A methionine on a helix of bacterial acylphosphatase offers a binder a flexible, nonpolar side chain to grip, set among charged neighbors and flanked by loops. The binder here is a nanobody, and residues are numbered sequentially along each chain rather than by an antibody scheme.

Target sequence: MKKTMHCFVSGRVQGVCFRMETCEQAQLFGLTGWVRNLPDGRVEVMASGEETQLKQLRDWLKQGPDLARVLNVEYEELEHQEFDGFTIR

Starting nanobody: QVQLQESGGGLVQAGGSLRLSCTTSGRTDDIRLYSWFRQAPGEEREFVGAILRRSGITDYADSVKGRFTISRDNAKNTFYLQMNSLKTEDTAVYYCAAAKYISLMNEGDMDYWGQGTQVTVSS

A model of the two together, with the target as the first chain:
Amino acid sequence: MKKTMHCFVSGRVQGVCFRMETCEQAQLFGLTGWVRNLPDGRVEVMASGEETQLKQLRDWLKQGPDLARVLNVEYEELEHQEFDGFTIR
Amino acid sequence: QVQLQESGGGLVQAGGSLRLSCTTSGRTDDIRLYSWFRQAPGEEREFVGAILRRSGITDYADSVKGRFTISRDNAKNTFYLQMNSLKTEDTAVYYCAAAKYISLMNEGDMDYWGQGTQVTVSS
């Protein structure tokens, strides 16, 4: 069953590597959507796909890249939306 | 140890295009990331864009997004910076760089550097 999730990642998380690794993981999981840095220091992720793969991405986001320090991942489930691939904004 | 060599720099008119090449050699199997930086006279070196070695995912600085594209040719051990719609503010020495670890995208995080190639954009 396909869903869309909207995530906000807090902590020491901003950097090109966080966005690039998020994009890589999402593509490996077959998800579509995007990732971007927010002015307030958070990372925002919009991801669409199967619920199982969305959970895999959420679990990965809790860890992040080796040098990230993820404090929190907030998310909400949205009605399914279509995206063209997974991109970095 | 990894060696990087830039080529393709030169003089180009504003609005024009130029492609830079970075040829890599040596022990590259632990390289995670290749990147381009640039430095204009009197300024600090700034990030231009990067490509993940294995997946090919790219990202760019906002100032060049939509105009510059990074690509690779693994058979030739080369990655490229295609620069389109060039502006005079793109004038700089361009450096390729490589990193073994993906962390923050600044010059302090790069393990290996090329010697640089001059790009001059005239009006």

All structures and binding outcomes below are computational estimates, and none has been measured.

The methionine, target M20, is covered by the nanobody's L33 in CDR1 and L52 and D59 in CDR2. Nearby, binder D59 forms a salt bridge with target R19, and binder R32 with target E21. CDR3 reaches the target's loop residues V16, C17 and L67. Every edit is to the nanobody, and each mutant is compared with its parent, the best design so far.

## Mutant 1

L33→W, S55→E, I57→V and T58→S together are predicted to be highly deleterious. In the parent, L33 rests on target M20, S55 hydrogen-bonds to target E24, I57 lies along the helix, and T58 is peripheral. The mutant cannot be docked reliably. Glutamate at 55 may repel target E24, or tryptophan may crowd the methionine, but the effects cannot be separated.

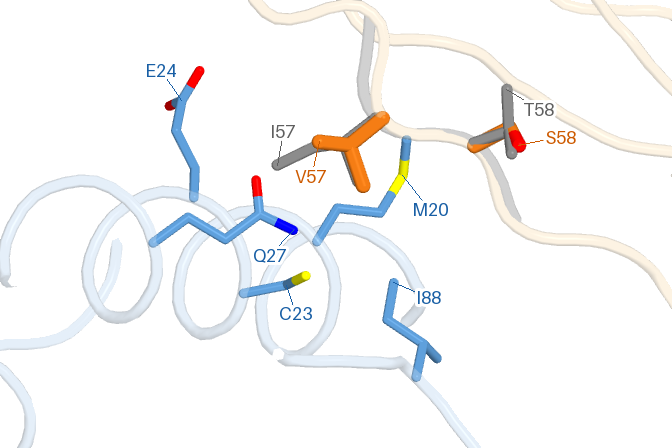
I57→V and T58→S laid onto the parent's pose, with old side chains gray, new ones orange, and target M20, C23, E24, Q27 and I88 blue. Each close-up shows one of several predicted models, with close polar atoms joined by dashes; the text goes by what most predictions agree on, which may be fewer bonds.

## Mutant 2

With I51→T and D59→Y in CDR2, predicted binding is much weaker, and no dependable complex emerges. I51 only grazes target M20, whereas D59 pairs with target R19 and lies against V16, M20 and I88. Tyrosine removes the negative charge and adds bulk there, making it the likelier cause.

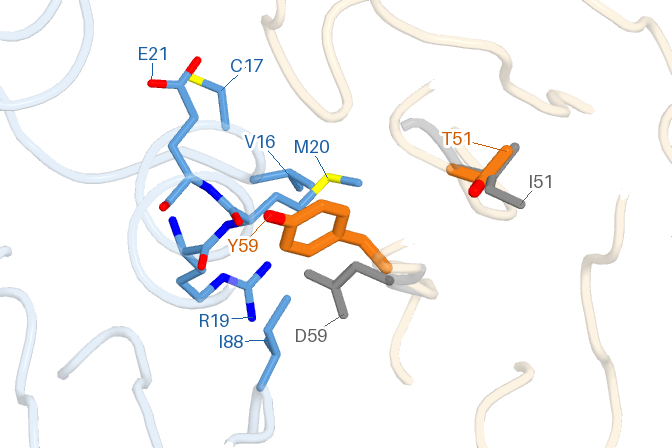
D59→Y and I51→T laid onto the parent's pose near target V16, R19, M20 and I88.

## Mutant 3

The mutant carrying I57→L, D59→W, S103→L and M105→F is expected to be a far weaker binder. The edits disturb both the CDR2 contacts on the helix and the CDR3 contacts with target L67 and V16, and the resulting pose is uncertain. Tryptophan cannot replace the salt bridge to target R19, although any of the edits could contribute.

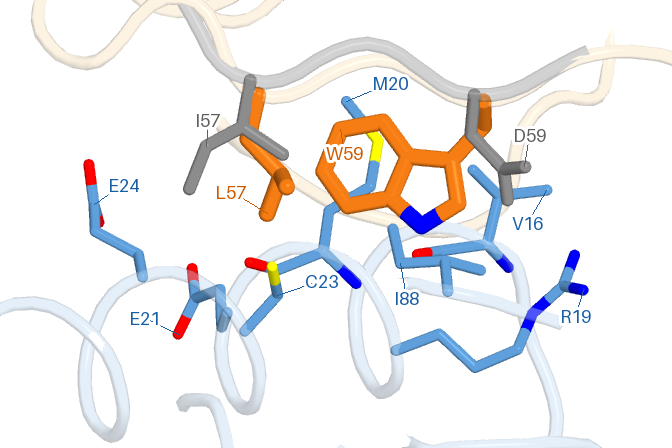
I57→L and D59→W overlaid on the parent's pose beside target R19, M20, C23 and E24.

## Mutant 4

I102→V, S103→L, L104→S and D109→Y, all in CDR3, are predicted to be beneficial. The shorter V102 stays on target C17 but leaves E21. L103 replaces a small polar side chain against target L67, and Y109 now reaches that leucine, where aspartate had no lasting contact. S104, like the leucine before it, only skims the target.

Better nonpolar cover for target L67 plausibly outweighs the losses elsewhere: binder R32 gives up its salt bridge to target E21, and binder S55 its hydrogen bond and packing with target E24. This mutant becomes the parent.

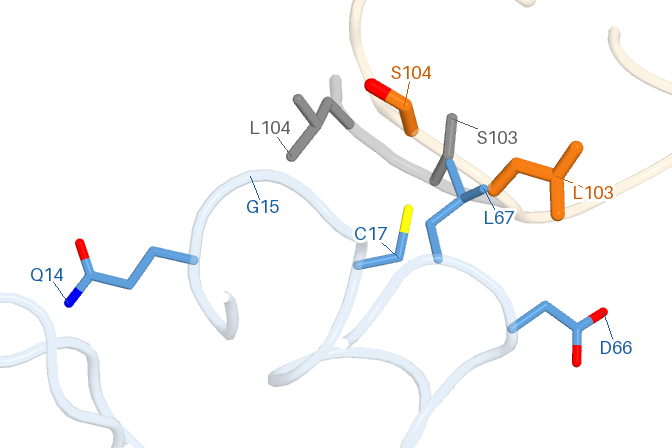
S103→L and L104→S beside target Q14, G15, C17, D66 and L67.

## Mutant 5

Predicted binding is reduced by L52→K and I57→L. K52 keeps leucine's contact with target M20 and forms salt bridges with E21 and E24. L57 holds target C23 but trades E24 and Q27 for M20. Exposed salt bridges often yield little, because charged groups must shed water to pair, and here they may fail to repay the lost packing.

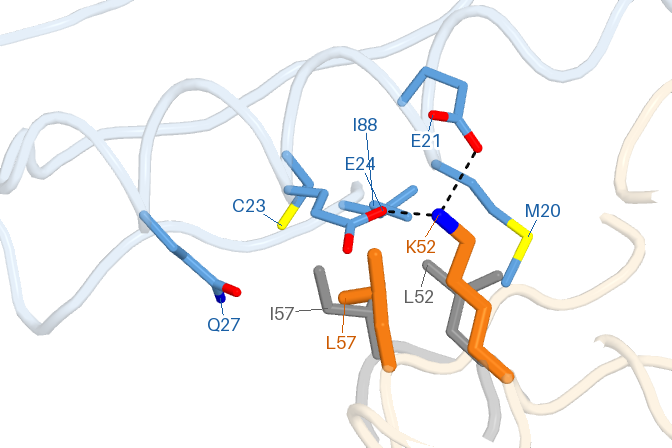
I57→L and L52→K against target M20, E21, C23, E24 and Q27.

## Mutant 6

The pair L33→R and D59→I is predicted to be very harmful. It puts a charge where L33 covers target M20 and removes the charge that pairs with target R19. No convincing pose remains, and either mismatch could be responsible.

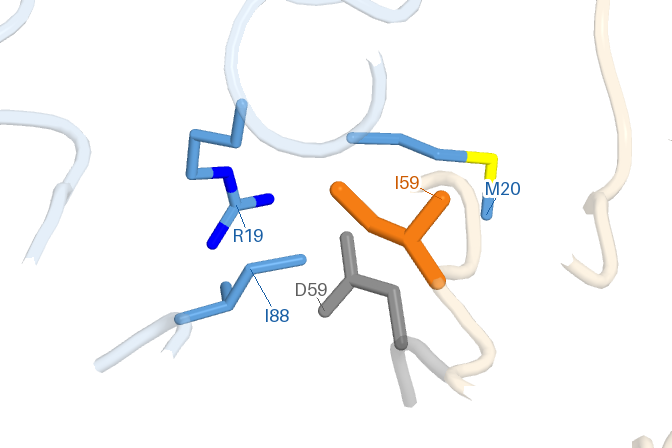
D59→I beside target R19, M20 and I88.

## Mutant 7

After L52→P, S55→A, V102→A and L103→F, predicted binding is greatly reduced, and the nanobody's placement is unclear. Proline may distort CDR2 where L52 meets target M20 and E24, while A102 offers target C17 less surface than valine. Phenylalanine also alters the shape presented to target L67. S55 has little contact to lose.

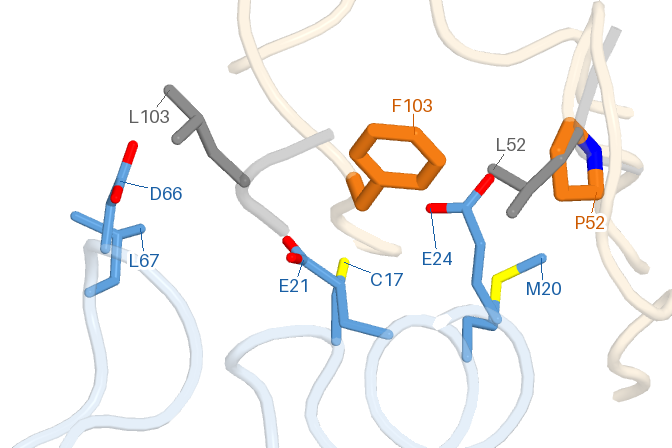
L103→F and L52→P superimposed on the parent's pose near target M20, E24 and L67.

## Mutant 8

Y101→R and M105→P in CDR3 are predicted to be helpful. Neither residue at 101 touches the target consistently, and P105 merely brushes target G15 and C17, where methionine lay against C17 and M20. The contacts do not explain the gain, though proline might stiffen the loop in a useful shape. Both edits pass into the new parent.

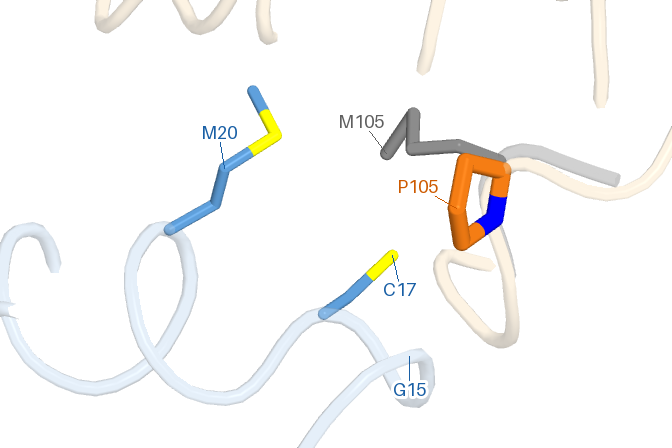
M105→P near target G15, C17 and M20.

## Mutant 9

L52→R with L103→F is expected to give a much weaker binder. The parent's leucines lie on target M20 and E24 and on target L67, respectively, but their replacements cannot be placed with confidence. Arginine may suit the methionine poorly, or the rigid ring may fit worse than leucine.

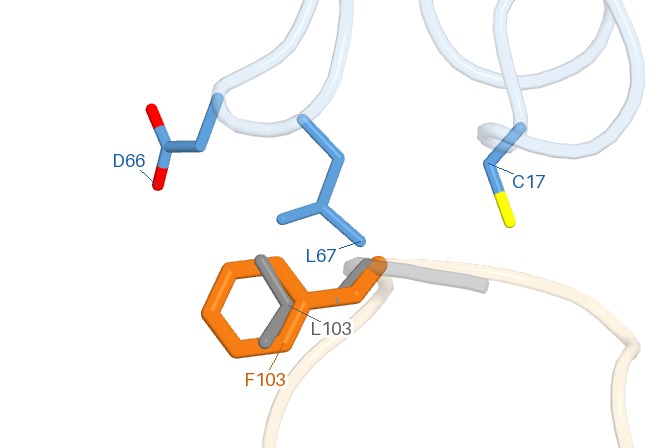
L103→F beside target C17, D66 and L67.

## Mutant 10

Predicted binding is essentially unchanged by L52→F and Y109→S. F52 retains target M20 and E24 and adds E21, while binder S55 and I57 gain packing on the helix. S109, however, loses tyrosine's contact with target L67. A gain on the helix may offset a loss at the loop, or both may be small. The parent is retained.

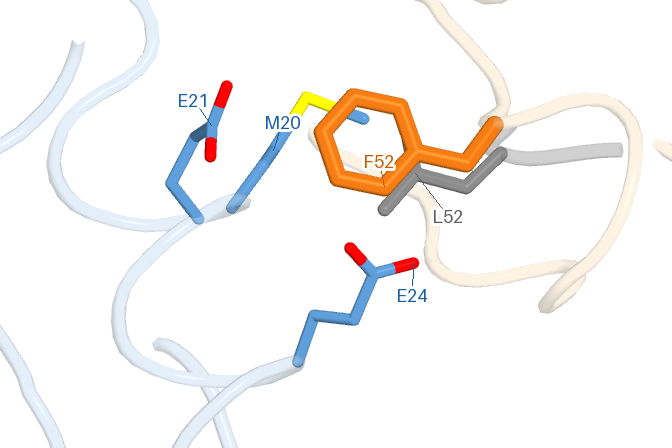
L52→F against target M20, E21 and E24.

## Mutant 11

Together, R32→S, L52→I, D59→N and L103→I are predicted to be strongly deleterious. In this parent, R32 pairs with target E24 and D59 with target R19. The edits remove both charges and shift the branching of side chains that meet target M20 and L67, leaving no trustworthy pose. Asparagine nearly matches aspartate in shape, so any harm at 59 probably reflects its chemistry more than its size.

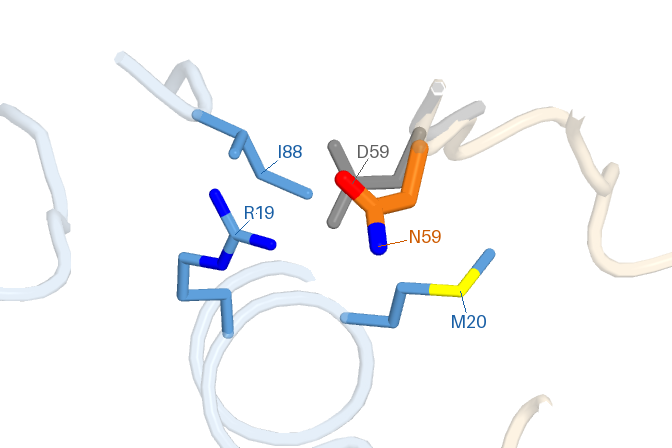
D59→N laid onto the parent's pose beside target R19, M20 and I88.

## Mutant 12

I51→F and L103→W make predicted binding weaker. Position 51 remains at the fringe of target M20, and W103 still meets target L67. However, binder Y109 loses that leucine, and binder S104 loses a hydrogen bond that the parent makes to the backbone of target G15. The larger rings may shift CDR3, a cost apparently not covered by new packing on target V16 and E24.

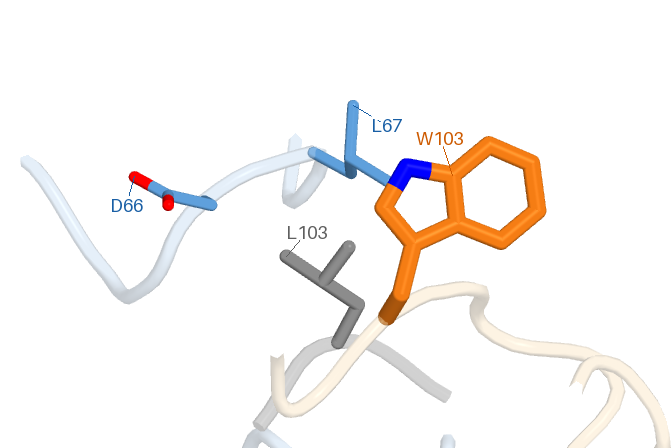
L103→W beside target D66 and L67.

## Mutant 13

The combination of I57→V and M110→F is predicted to be harmful. The shorter V57 keeps target C23 and E24 and gains M20, but no longer reaches Q27. Position 110 has no persistent target contact either way. Packing again grows around target V16 and E24 while binder S104 loses its hydrogen bond and Y109 its contact, suggesting a similar unfavorable shift.

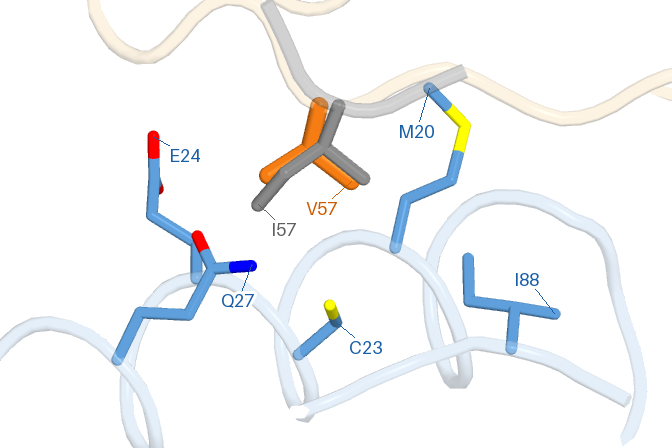
I57→V among target M20, C23, E24, Q27 and I88.

## Mutant 14

With T58→R and S104→F, predicted binding is sharply reduced, and the docking becomes unreliable. T58 lies at the edge of target M20 and I88, where a long, charged side chain may be awkward. Phenylalanine at 104 lacks serine's hydroxyl and may obstruct the close approach needed to hydrogen-bond with target G15.

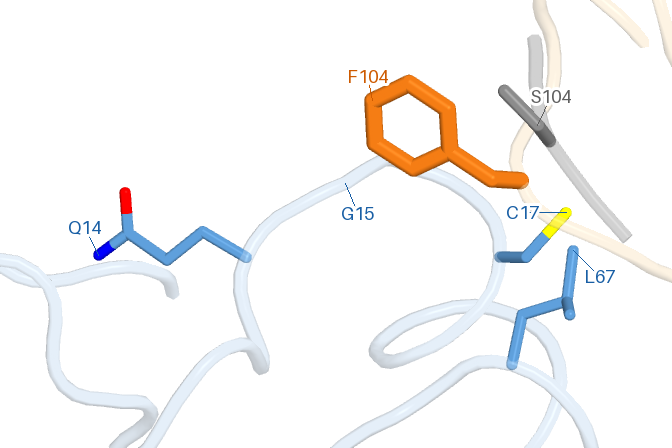
S104→F near target Q14, G15, C17 and L67.

## Mutant 15

A nanobody with L103→K and Y109→F is expected to be a weaker binder. Both positions still lie against target L67, so the contacts alone give no explanation. Lysine's charge may be costly beside a nonpolar partner, or tyrosine's hydroxyl may matter.

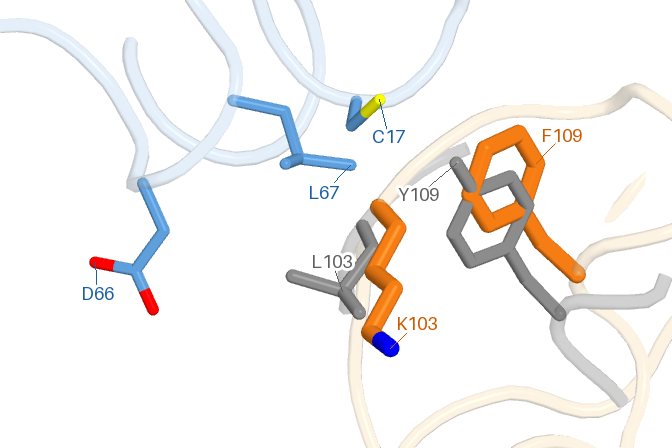
L103→K and Y109→F around target C17, D66 and L67.

## Mutant 16

T58→A in CDR2 and N106→S in CDR3 make predicted binding stronger. Alanine, like threonine, only grazes target M20 and I88, and position 106 has no regular partner on the target before or after. The contacts reveal no cause, so the effect may be indirect. Both edits are carried forward.

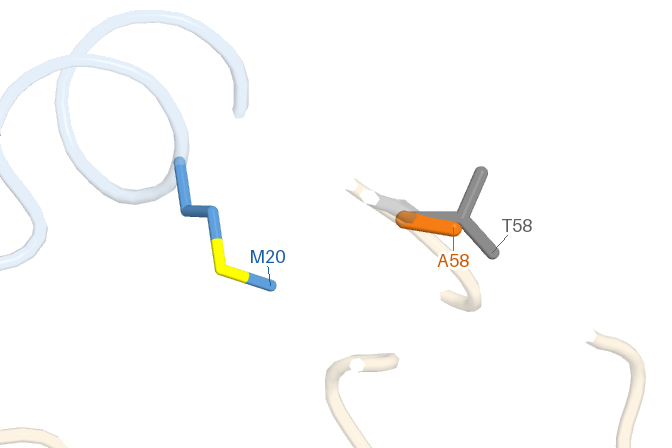
T58→A near target M20.

## Mutant 17

I57→Q, A58→T, V102→L and S104→F are predicted to be severely deleterious, and no credible pose results. Glutamine puts a polar group where I57 spans target C23, E24 and Q27, and threonine reverses the previous edit at 58. In CDR3, the larger residues may crowd target C17 and break the hydrogen bond to target G15. The parent stands.

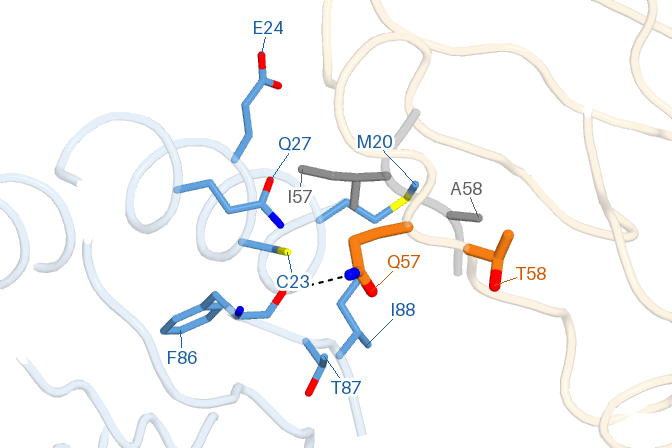
I57→Q and A58→T beside target M20, C23, E24, Q27 and I88.

## What the target favors

The best design is mutant 16, which carries T58→A, Y101→R, I102→V, S103→L, L104→S, M105→P, N106→S and D109→Y. Its predicted binding is much stronger than that of the starting nanobody, although the interface is modelled with only moderate confidence.

Final sequence: QVQLQESGGGLVQAGGSLRLSCTTSGRTDDIRLYSWFRQAPGEEREFVGAILRRSGIADYADSVKGRFTISRDNAKNTFYLQMNSLKTEDTAVYYCAAAKRVLSPSEGYMDYWGQGTQVTVSS

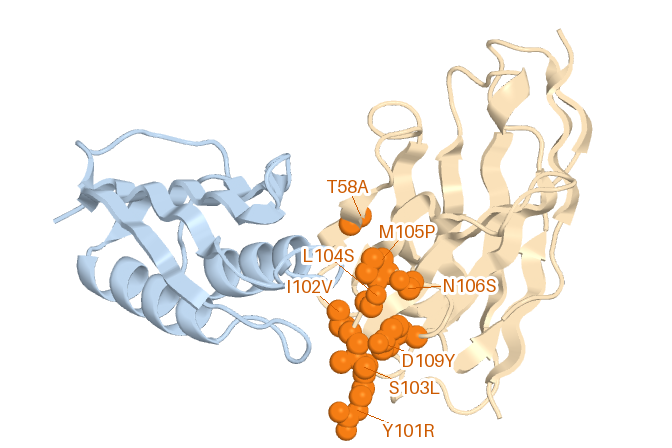
The final complex, with the target pale blue, the nanobody pale orange, and side chains that differ from the start as orange spheres.

On the helix, the predictions favor nonpolar cover for target M20, supplied by binder L33, A50 and L52, with phenylalanine apparently tolerated at 52. They also favor isoleucine at 57, which reaches target Q27, and aspartate at 59, opposite target R19. Every mutant replacing D59 is predicted to bind far more weakly, though each carries other edits. At the margins, binder S55 hydrogen-bonds to target E24, and framework K65 to the backbone of target R89, despite lying near the like charge of target R19.

On the loops, the predictions favor compact binder residues, V102, S104 and P105, against target G15 and C17, with the serine bonding to the backbone. Target L67 is best served by binder L103 and Y109. The models disfavor designs that put a positive charge at 33, 52 or 103, or an aromatic ring at 103 or 104, or that lose the acid at 59. Because no edit is tested alone, these preferences remain inferences from combinations.